Engineer: The target is an HD domain-containing protein from Pseudomonadota.

Target sequence: MSDTPVSDPVRQELLDIFVGRATRRYGLSDINQLQHALQAAALAETDGAPSATVLASLLHDVGHMIHGLGEDPAARGVDDVHEELGARWLAERFGPAVSEPVRLHVAAKRYLCTVESDYFGKLAPDSVRSLELQGGLMSPDEIAAFRANPFHAEAVRLRRYDEEAKDPRAQTPDFDHYLRHIPACRR

Starting minibinder sequence: DEEFERIVRLYARRMAEAYGKDPEQSRRIHRETVEKMEELAEAEGVKISRRAIRRIVEEAIREVEAQ

In silico complex, binder last:
């Protein structure tokens, strides 16, 4: 199992973003963005997911932290398209196994809401509000395109962690713990 | 089919809950959404498309907010 090199500049870059910026409130929930990121990564790691999926889960909301639109755009009726911005940023640093599930994780929400009534019925209120801003339910053509994407299964897997990562009482390892996954996923 | 019908009913309810300022407004949005969906289904004799559901919910929100 590879260790994360202390000298990798991506490690420090991520610490600056997530430790320095991710203390803002996450949507309408009682947790901040760092807590959300850590919980998603913890769910993935505990589930035995590959390193790319753990990192994708940890970093899936990085687009919110680099866009400059302020706290909680969805509550203000703004779609910041964070999944596309975040995926482009991640693709410069990691392979597609990290970047593409992130790019697709909003589409995965739309997909799951369209095909799984249990998923939609349990969706958090902030995720319901953002669902409409992001396009709502999928058309049949959109479902077919999503299923044809080679990363759709990992995007769905990531989305389930994303939705579950909203517990203000959950405890997780620190951010630095998850940086151990970087060497396996570097570009 | 039955899963699609459940999802349509959930969509109407969850969107009304998310966009209503209080429970009374949410109930009005939900009722208006269901009425529009039923009118369309009767008029066309076909199931409402996923795209049409989104438009119906948006219209219902606007109409209730204008009241």
């Amino acid at each position: 199992m590879s260790d994360t090199p202390v000298s990798d500049p991506v490690r420090q870059e991520l610490l600056d973003i997530f430790v320095g910026r991710a203390t803002r409130r996450y949507g309408l929930s009682d947790i901040n963005q760092l807590q959300h990121a850590l919980q998603a990564a913890a769910l993935a790691e505990t589930d035995g997911a590959p390193s790319a999926t753990v990192l994708a889960s940890l970093l899936h909301d990085v687009g919110h932290m680099i866009h400059g639109l302020g706290e909680d755009p969805a509550a203000r009726g703004v779609d910041d398209v964070h999944e596309e911005l975040g995926a482009r940023w991640l693709a410069e640093r990691f392979g597609p196994a990290v970047s593409e599930p992130v790019r697709l994780h909003v589409a995965a929400k739309r997909y799951l809401c369209t095909v799984e009534s249990d998923y939609f019925g349990k969706l958090a209120p902030d995720s319901v509000r953002s669902l409409e801003l992001q396009g709502g339910l999928m058309s049949p053509d959109e479902i077919a395109a999503f299923r044809a994407n080679p990363f759709h299964a990992e995007a769905v897997r990531l989305r389930r962690y994303d939705e579950e990562a909203k517990d203000p009482r959950a405890q997780t390892p620190d951010f630095d713990h998850y940086l151990r996954h970087i060497p396996a996923c570097r570009r | 089919d039955e899963e699609f019908e459940r999802i349509v009913r959930l969509y109407a309810r969850r969107m009304a809950e998310a966009y209503g300022k209080d429970p009374e407004q949410s109930r009005r949005i939900h009722r208006e959404t269901v009425e529009k969906m039923e009118e369309l289904a009767e008029a066309e004799g076909v199931k409402i498309s996923r795209r049409a559901i989104r438009r119906i919910v948006e219209e219902a929100i606007r109409e209730v907010e204008a009241q």

All structures and binding effects here are computed predictions, not measurements.

Rank the binder edits M15L/Y19H/R54K against the starting design, our first reference: which binds more strongly?

Analyst: The reference is predicted to bind more strongly. The edits put leucine and histidine in helix 1 and keep a positive charge in helix 3. Neither design has a reliable placement on the target, so contacts cannot explain the drop.

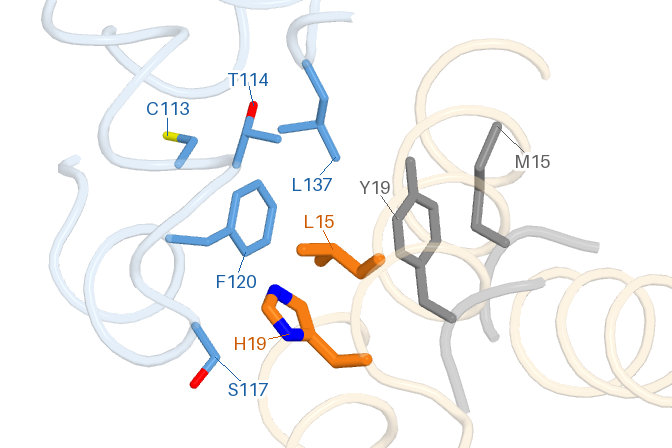
M15L and Y19H near target C113, T114, S117, F120 and L137, with the old binder laid onto the new pose, old side chains gray, new ones orange and target residues blue. The close-ups each come from a single predicted structure, whose polar contacts are dashed; the description keeps to bonds found in a majority of the models.

Engineer: Is R14N/M15H/Y19E worse at binding than the reference?

Analyst: Yes, it is predicted to be worse. Helix 1 loses a positive charge and trades largely hydrophobic side chains for polar ones. Its position on the target stays uncertain, and so does the cause.

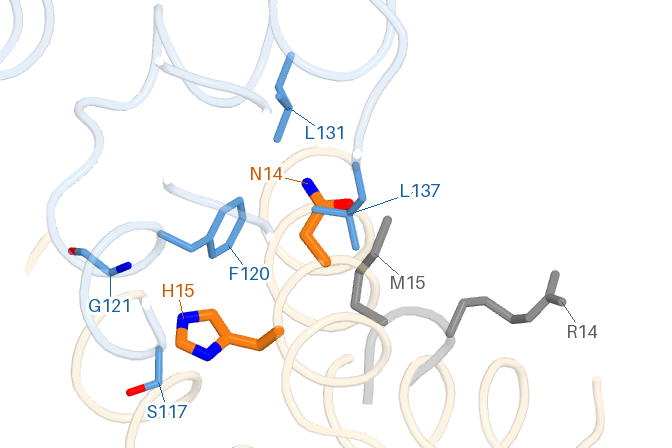
R14N and M15H near target S117, F120, G121, L131 and L137, with the old binder laid onto the new pose.

Engineer: How would you describe the impact of Y11H on binding?

Analyst: Most likely negative, by prediction. A smaller, more polar ring replaces tyrosine in helix 1, but neither version docks convincingly enough to show why that matters.

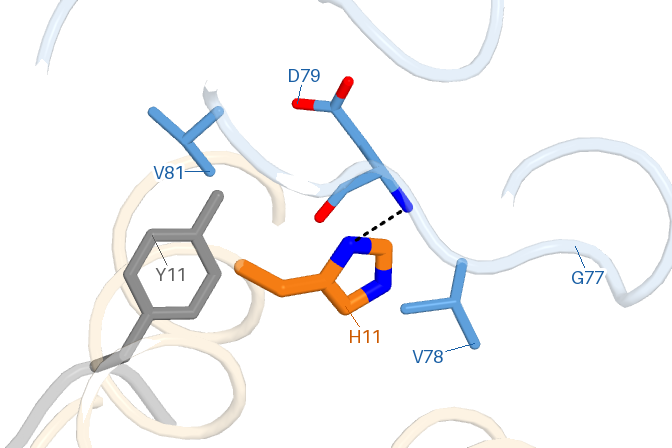
Y11H near target G77, V78, D79 and V81, with the old binder laid onto the new pose.

Engineer: If Y19F were made, would it lose grip on the target?

Analyst: Yes, its grip is expected to loosen. The edit only removes a hydroxyl from a helix 1 ring, and there are no trustworthy contacts to interpret. The starting design remains the reference.

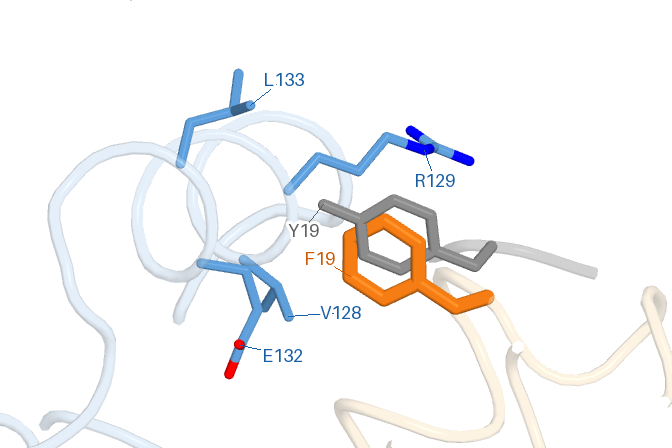
Y19F beside target V128, R129, E132 and L133.

Engineer: Does I7R/Y19F/E32R tend to improve or spoil binding?

Analyst: It greatly improves predicted binding and becomes the reference. The binder now has a well-defined placement. In helix 1, R7 hydrogen-bonds to the backbone of target T114, and F19 rests against target R129 and E132. In helix 2, R32 forms a salt bridge with target E132 and bonds to its backbone.

Reversing the charge at binder position 32 plausibly turns repulsion into attraction, but no edit can take sole credit. Y19F alone was unfavorable, so it either needs its companions or is outweighed by them.

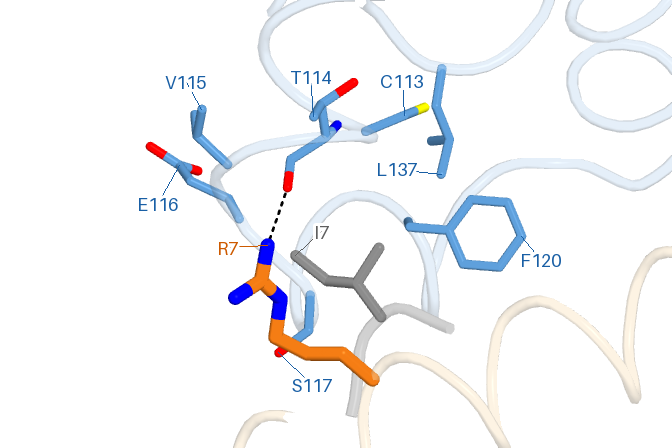
I7R beside target C113, T114, S117, F120 and L137.

Engineer: Rank Y11H against this new reference: which binds more strongly?

Analyst: The reference, by a wide predicted margin. Binder Y11 lies against target F120 and L137 and hydrogen-bonds to target E132. With histidine, the binder no longer finds a dependable placement. The shorter ring may be unable to span those partners in this background.

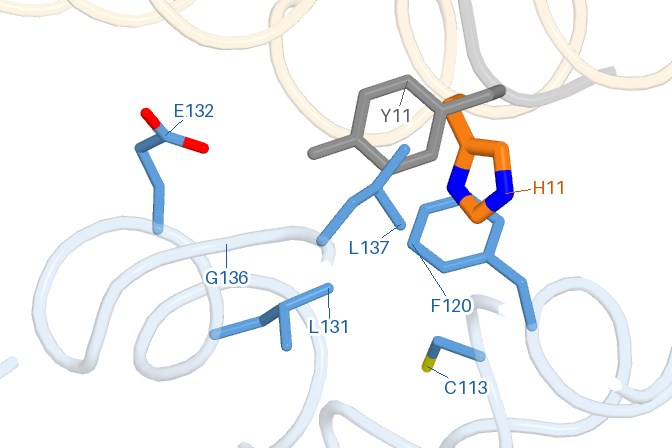
Y11H among target C113, F120, L131, E132 and L137.

Engineer: Is E3K/R14F/K36V worse at binding than the reference?

Analyst: Yes, far worse in the prediction, and its docking becomes uncertain. In helix 1, E3 only grazes target S117, but R14 hydrogen-bonds to the backbone of target F120, G121 and L123 while leaning on F120. In helix 2, K36 bonds to the backbone of target G135 and L137.

Phenylalanine and valine side chains cannot make those bonds. That probably outweighs any relief from removing the lysine's charge near target R110, though the edits are not separated.

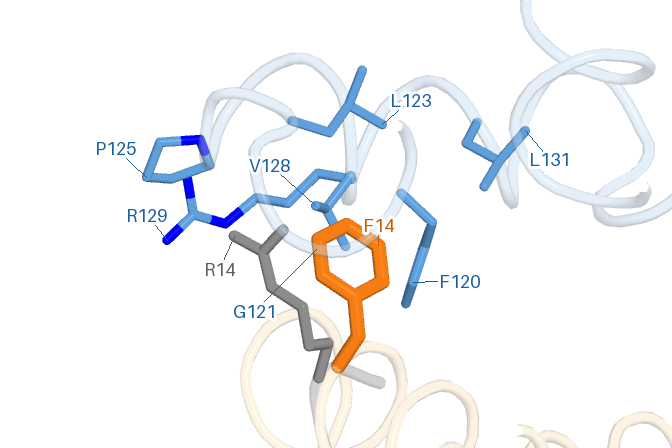
R14F near target F120, G121, L123, P125 and V128, with the variant laid onto the earlier design's pose.

Engineer: What impact does R6N/A18G/E39P have on binding?

Analyst: A strongly negative one is predicted, with no clear binding position left. In helix 1, R6 has no lasting target contact and A18 brushes target V128 and R129. In helix 2, E39 sits against target P140. Glycine makes a helix more flexible and proline interrupts its backbone hydrogen bonding, so weakened helices are a reasonable guess.

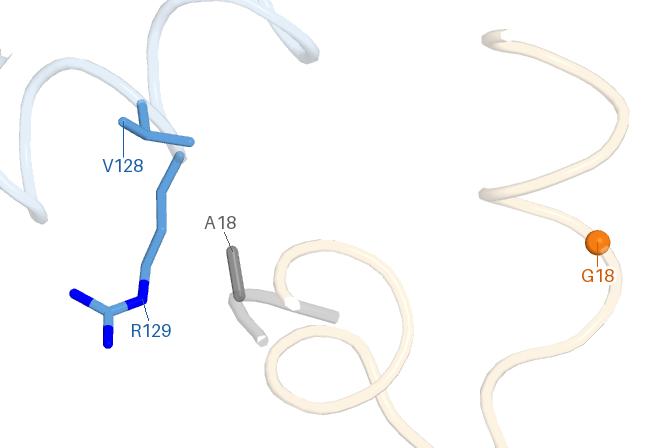
A18G near target V128 and R129, with the variant laid onto the earlier design's pose.

Engineer: Would L10V lose grip on the target?

Analyst: Yes, its modelled grip loosens sharply. In helix 1, L10 fits against target S117, F120 and G121, which the shorter valine scarcely reaches. Binder Y11 also loses its bond to target E132, and binder R32 its bond to that residue's backbone. A new salt bridge from binder R28 to target E132 does not make up the difference. Leucine's reach seems to matter as well as its hydrophobicity.

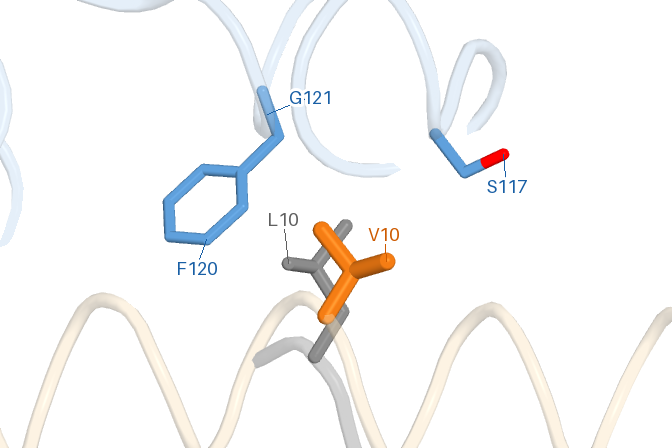
L10V beside target S117, F120 and G121.

Engineer: Does T33L tend to improve or spoil binding?

Analyst: It improves predicted binding and is carried into the reference. T33, in helix 2, has no persistent target contact, whereas leucine lightly touches the hydrophobic target L137.

Other contacts shift too. Binder Y11 now bonds to the backbone of target C113 and T114 instead of to E132. Binder K36 gains packing against target S139 but loses its bond to the backbone of G135, and binder R32 loses its backbone bond to target E132. The benefit may come from this resettling more than from leucine's own light contact.

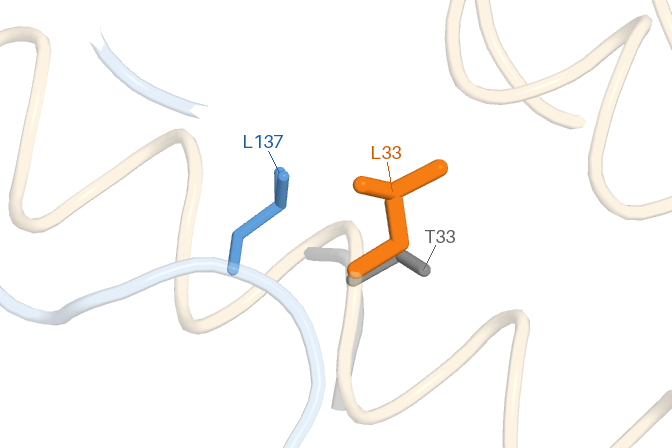
T33L beside target L137.

Engineer: Rank M37F/I48M/E65L against the reference: which binds more strongly?

Analyst: Neither; they look equivalent in the prediction, so the reference stays. In helix 2, F37 presses against target L137, which methionine only skimmed, while binder Y11 loses its bond to target T114. Those changes might offset each other. Binder positions 48, in a loop, and 65, in helix 3, make no steady contact before or after.

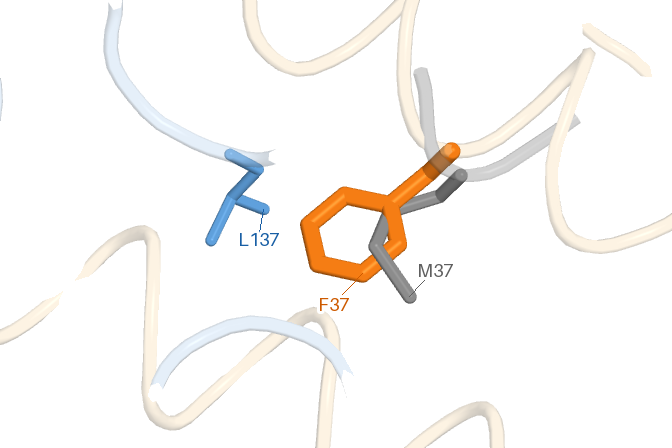
M37F beside target L137.

Engineer: With L33 in the binder, is Y11H worse at binding than the reference?

Analyst: No, they are predicted to be comparable, and the reference keeps tyrosine. Histidine retains the packing against target F120 and L137 and the backbone bond to C113, though not the one to T114. The same edit was very costly before T33L, which suggests that the resettled interface accommodates a smaller ring.

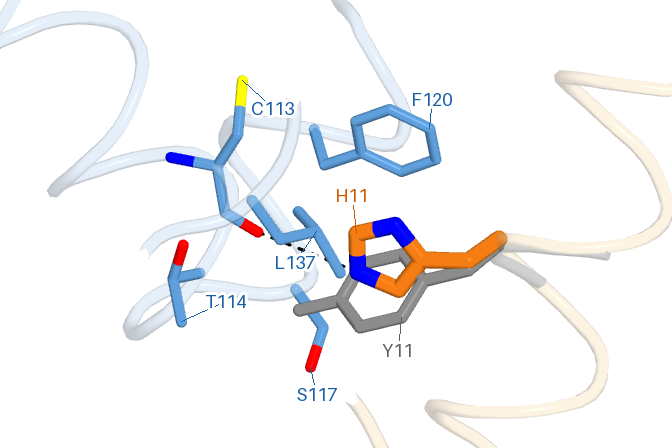
Y11H among target C113, T114, S117, F120 and L137.

Engineer: How would you describe the impact of R32K?

Analyst: Most likely negligible, as computed, and arginine stays. Lysine preserves the salt bridge from helix 2 to target E132, so positive charge appears to matter more than which side chain supplies it.

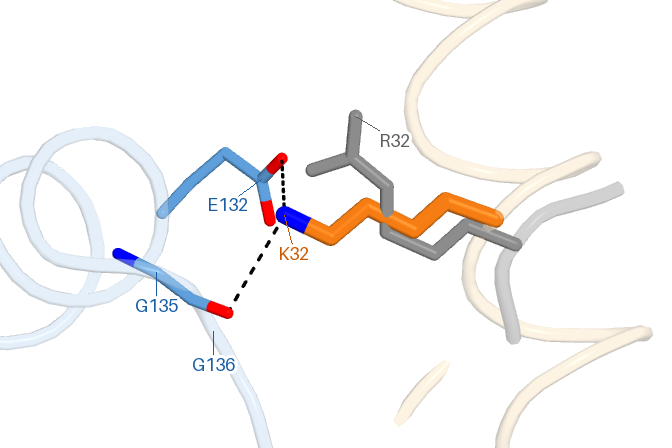
R32K beside target E132, G135 and G136.

Engineer: If Y11H/H30Q/I56V were made, would it lose grip?

Analyst: Yes, a large loss is predicted. Binder H11 still lies against target F120 and L137 but bonds to neither C113 nor T114, while binder R32 regains its backbone bond to target E132. Positions 30, in helix 2, and 56, in helix 3, have no stable target contact in either form.

Since Y11H alone is tolerated here, the added edits may act indirectly, perhaps by altering how the binder's helices pack. Their individual roles are unresolved.

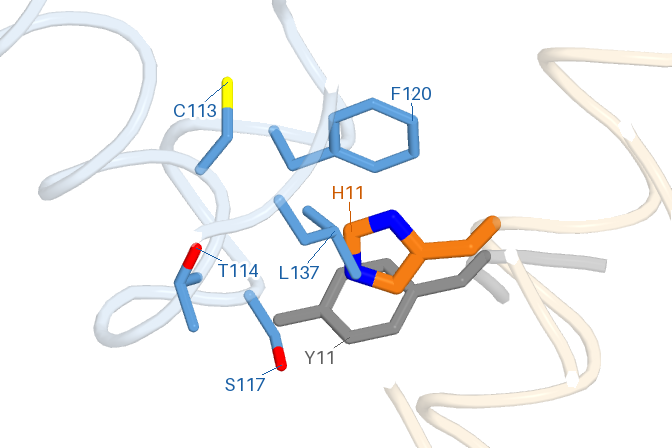
Y11H near target C113, T114, S117, F120 and L137.

Engineer: Does E3A tend to improve or spoil binding?

Analyst: It seems to do neither in the prediction and is not kept. Near the start of helix 1, alanine gives up a glancing contact with target S117, and binder M15 gains packing against target E132. The binder's glutamate looks dispensable.

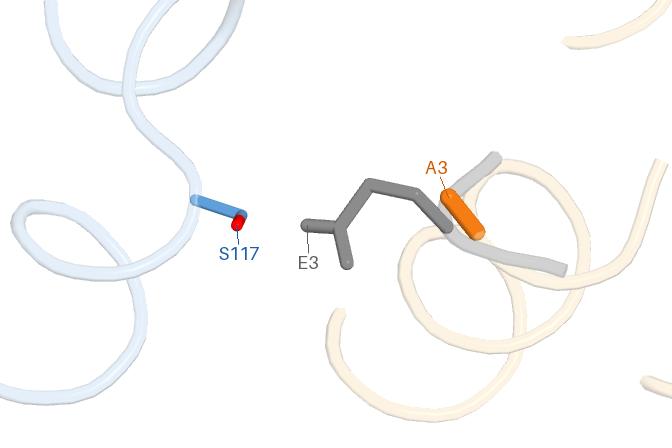
E3A beside target S117.

Engineer: Between E2R and the reference, which binds more strongly?

Analyst: Neither; their computed binding is about equal, so the reference stands. Neither side chain at this helix 1 position engages the target steadily, which probably explains why reversing its charge matters so little.

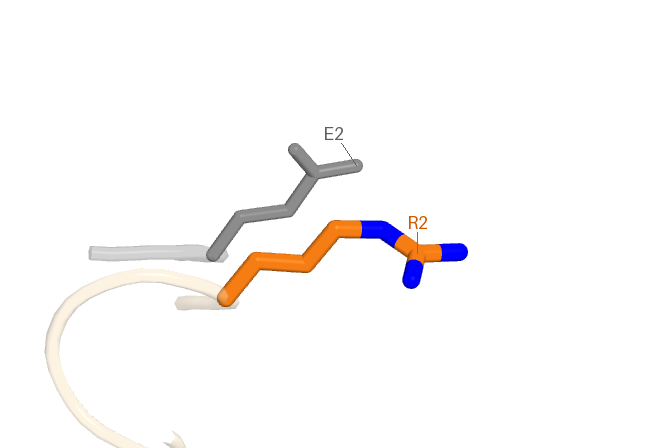
E2R, with no target residue close enough to be drawn.

Engineer: Is L10N/Y11N/R14M worse at binding than the reference?

Analyst: Yes, it is predicted to be far worse, and the binder sits differently. In helix 1, N10 loses leucine's packing against target S117, F120 and G121. Binder N11 touches and bonds to target E132 instead of tyrosine's partners. Binder M14 lies against target F120, G136 and L137 but cannot supply arginine's hydrogen bonds. Losing nonpolar bulk and backbone bonds together probably dislodges this helix face, although no single edit can be blamed.

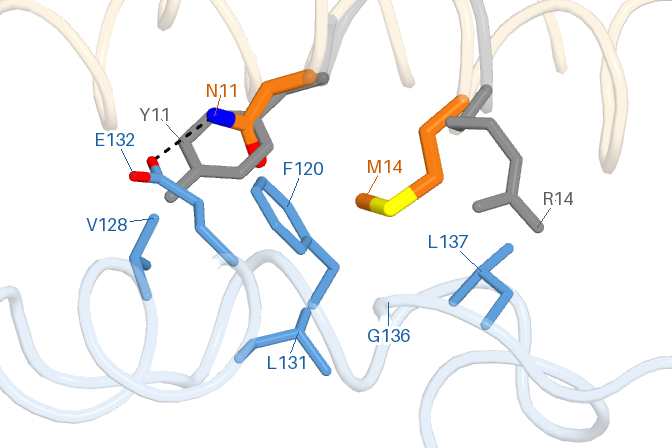
R14M and Y11N near target F120, E132, G136 and L137, with the old binder laid onto the new pose.

Engineer: Which design is best overall?

Analyst: The one carrying I7R/Y19F/E32R/T33L. It is predicted to bind far better than the start, with a confidently modelled interface.

Final sequence: DEEFERRVRLYARRMAEAFGKDPEQSRRIHRRLVEKMEELAEAEGVKISRRAIRRIVEEAIREVEAQ

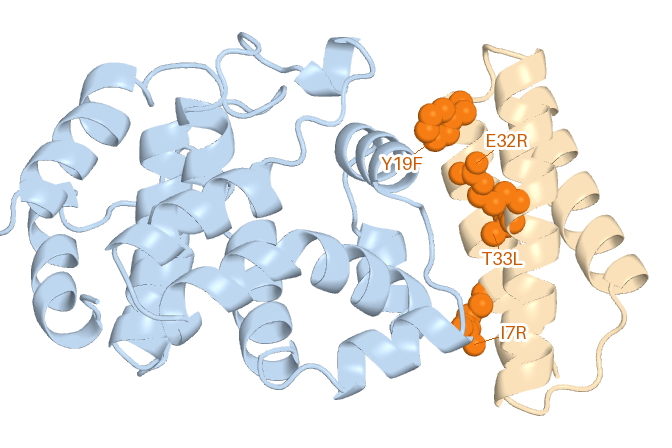
The whole final complex, with the target pale blue, the binder pale orange and side chains that differ from the start as orange spheres.

Engineer: What does this target want from a binder?

Analyst: The predictions favor nonpolar packing around target F120 and L137, bordered by hydrogen bonds to the target's backbone. On binder helix 1, that means leucine's reach at 10, a ring that can hydrogen-bond at 11, and long donors like arginine at 7 and 14, though neither arginine is tested alone. Tyrosine is more dependable than histidine at 11. Binder M15, A18 and F19 extend the packing toward target V128, R129 and E132.

On helix 2, they favor a positive charge at 32, facing target E132, and leucine at 33, near target L137. Binder K36 bonds to the backbone of target L137, while binder E39, L40 and A43 cover target P140.

They argue against shortening binder L10, stripping the donors at 14 and 36 together, or combining glycine and proline in the contacting helices. Binder positions 2 and 3 look permissive, but a lack of target contact does not guarantee that an edit is harmless, and an edit tolerated in one background can be costly in another.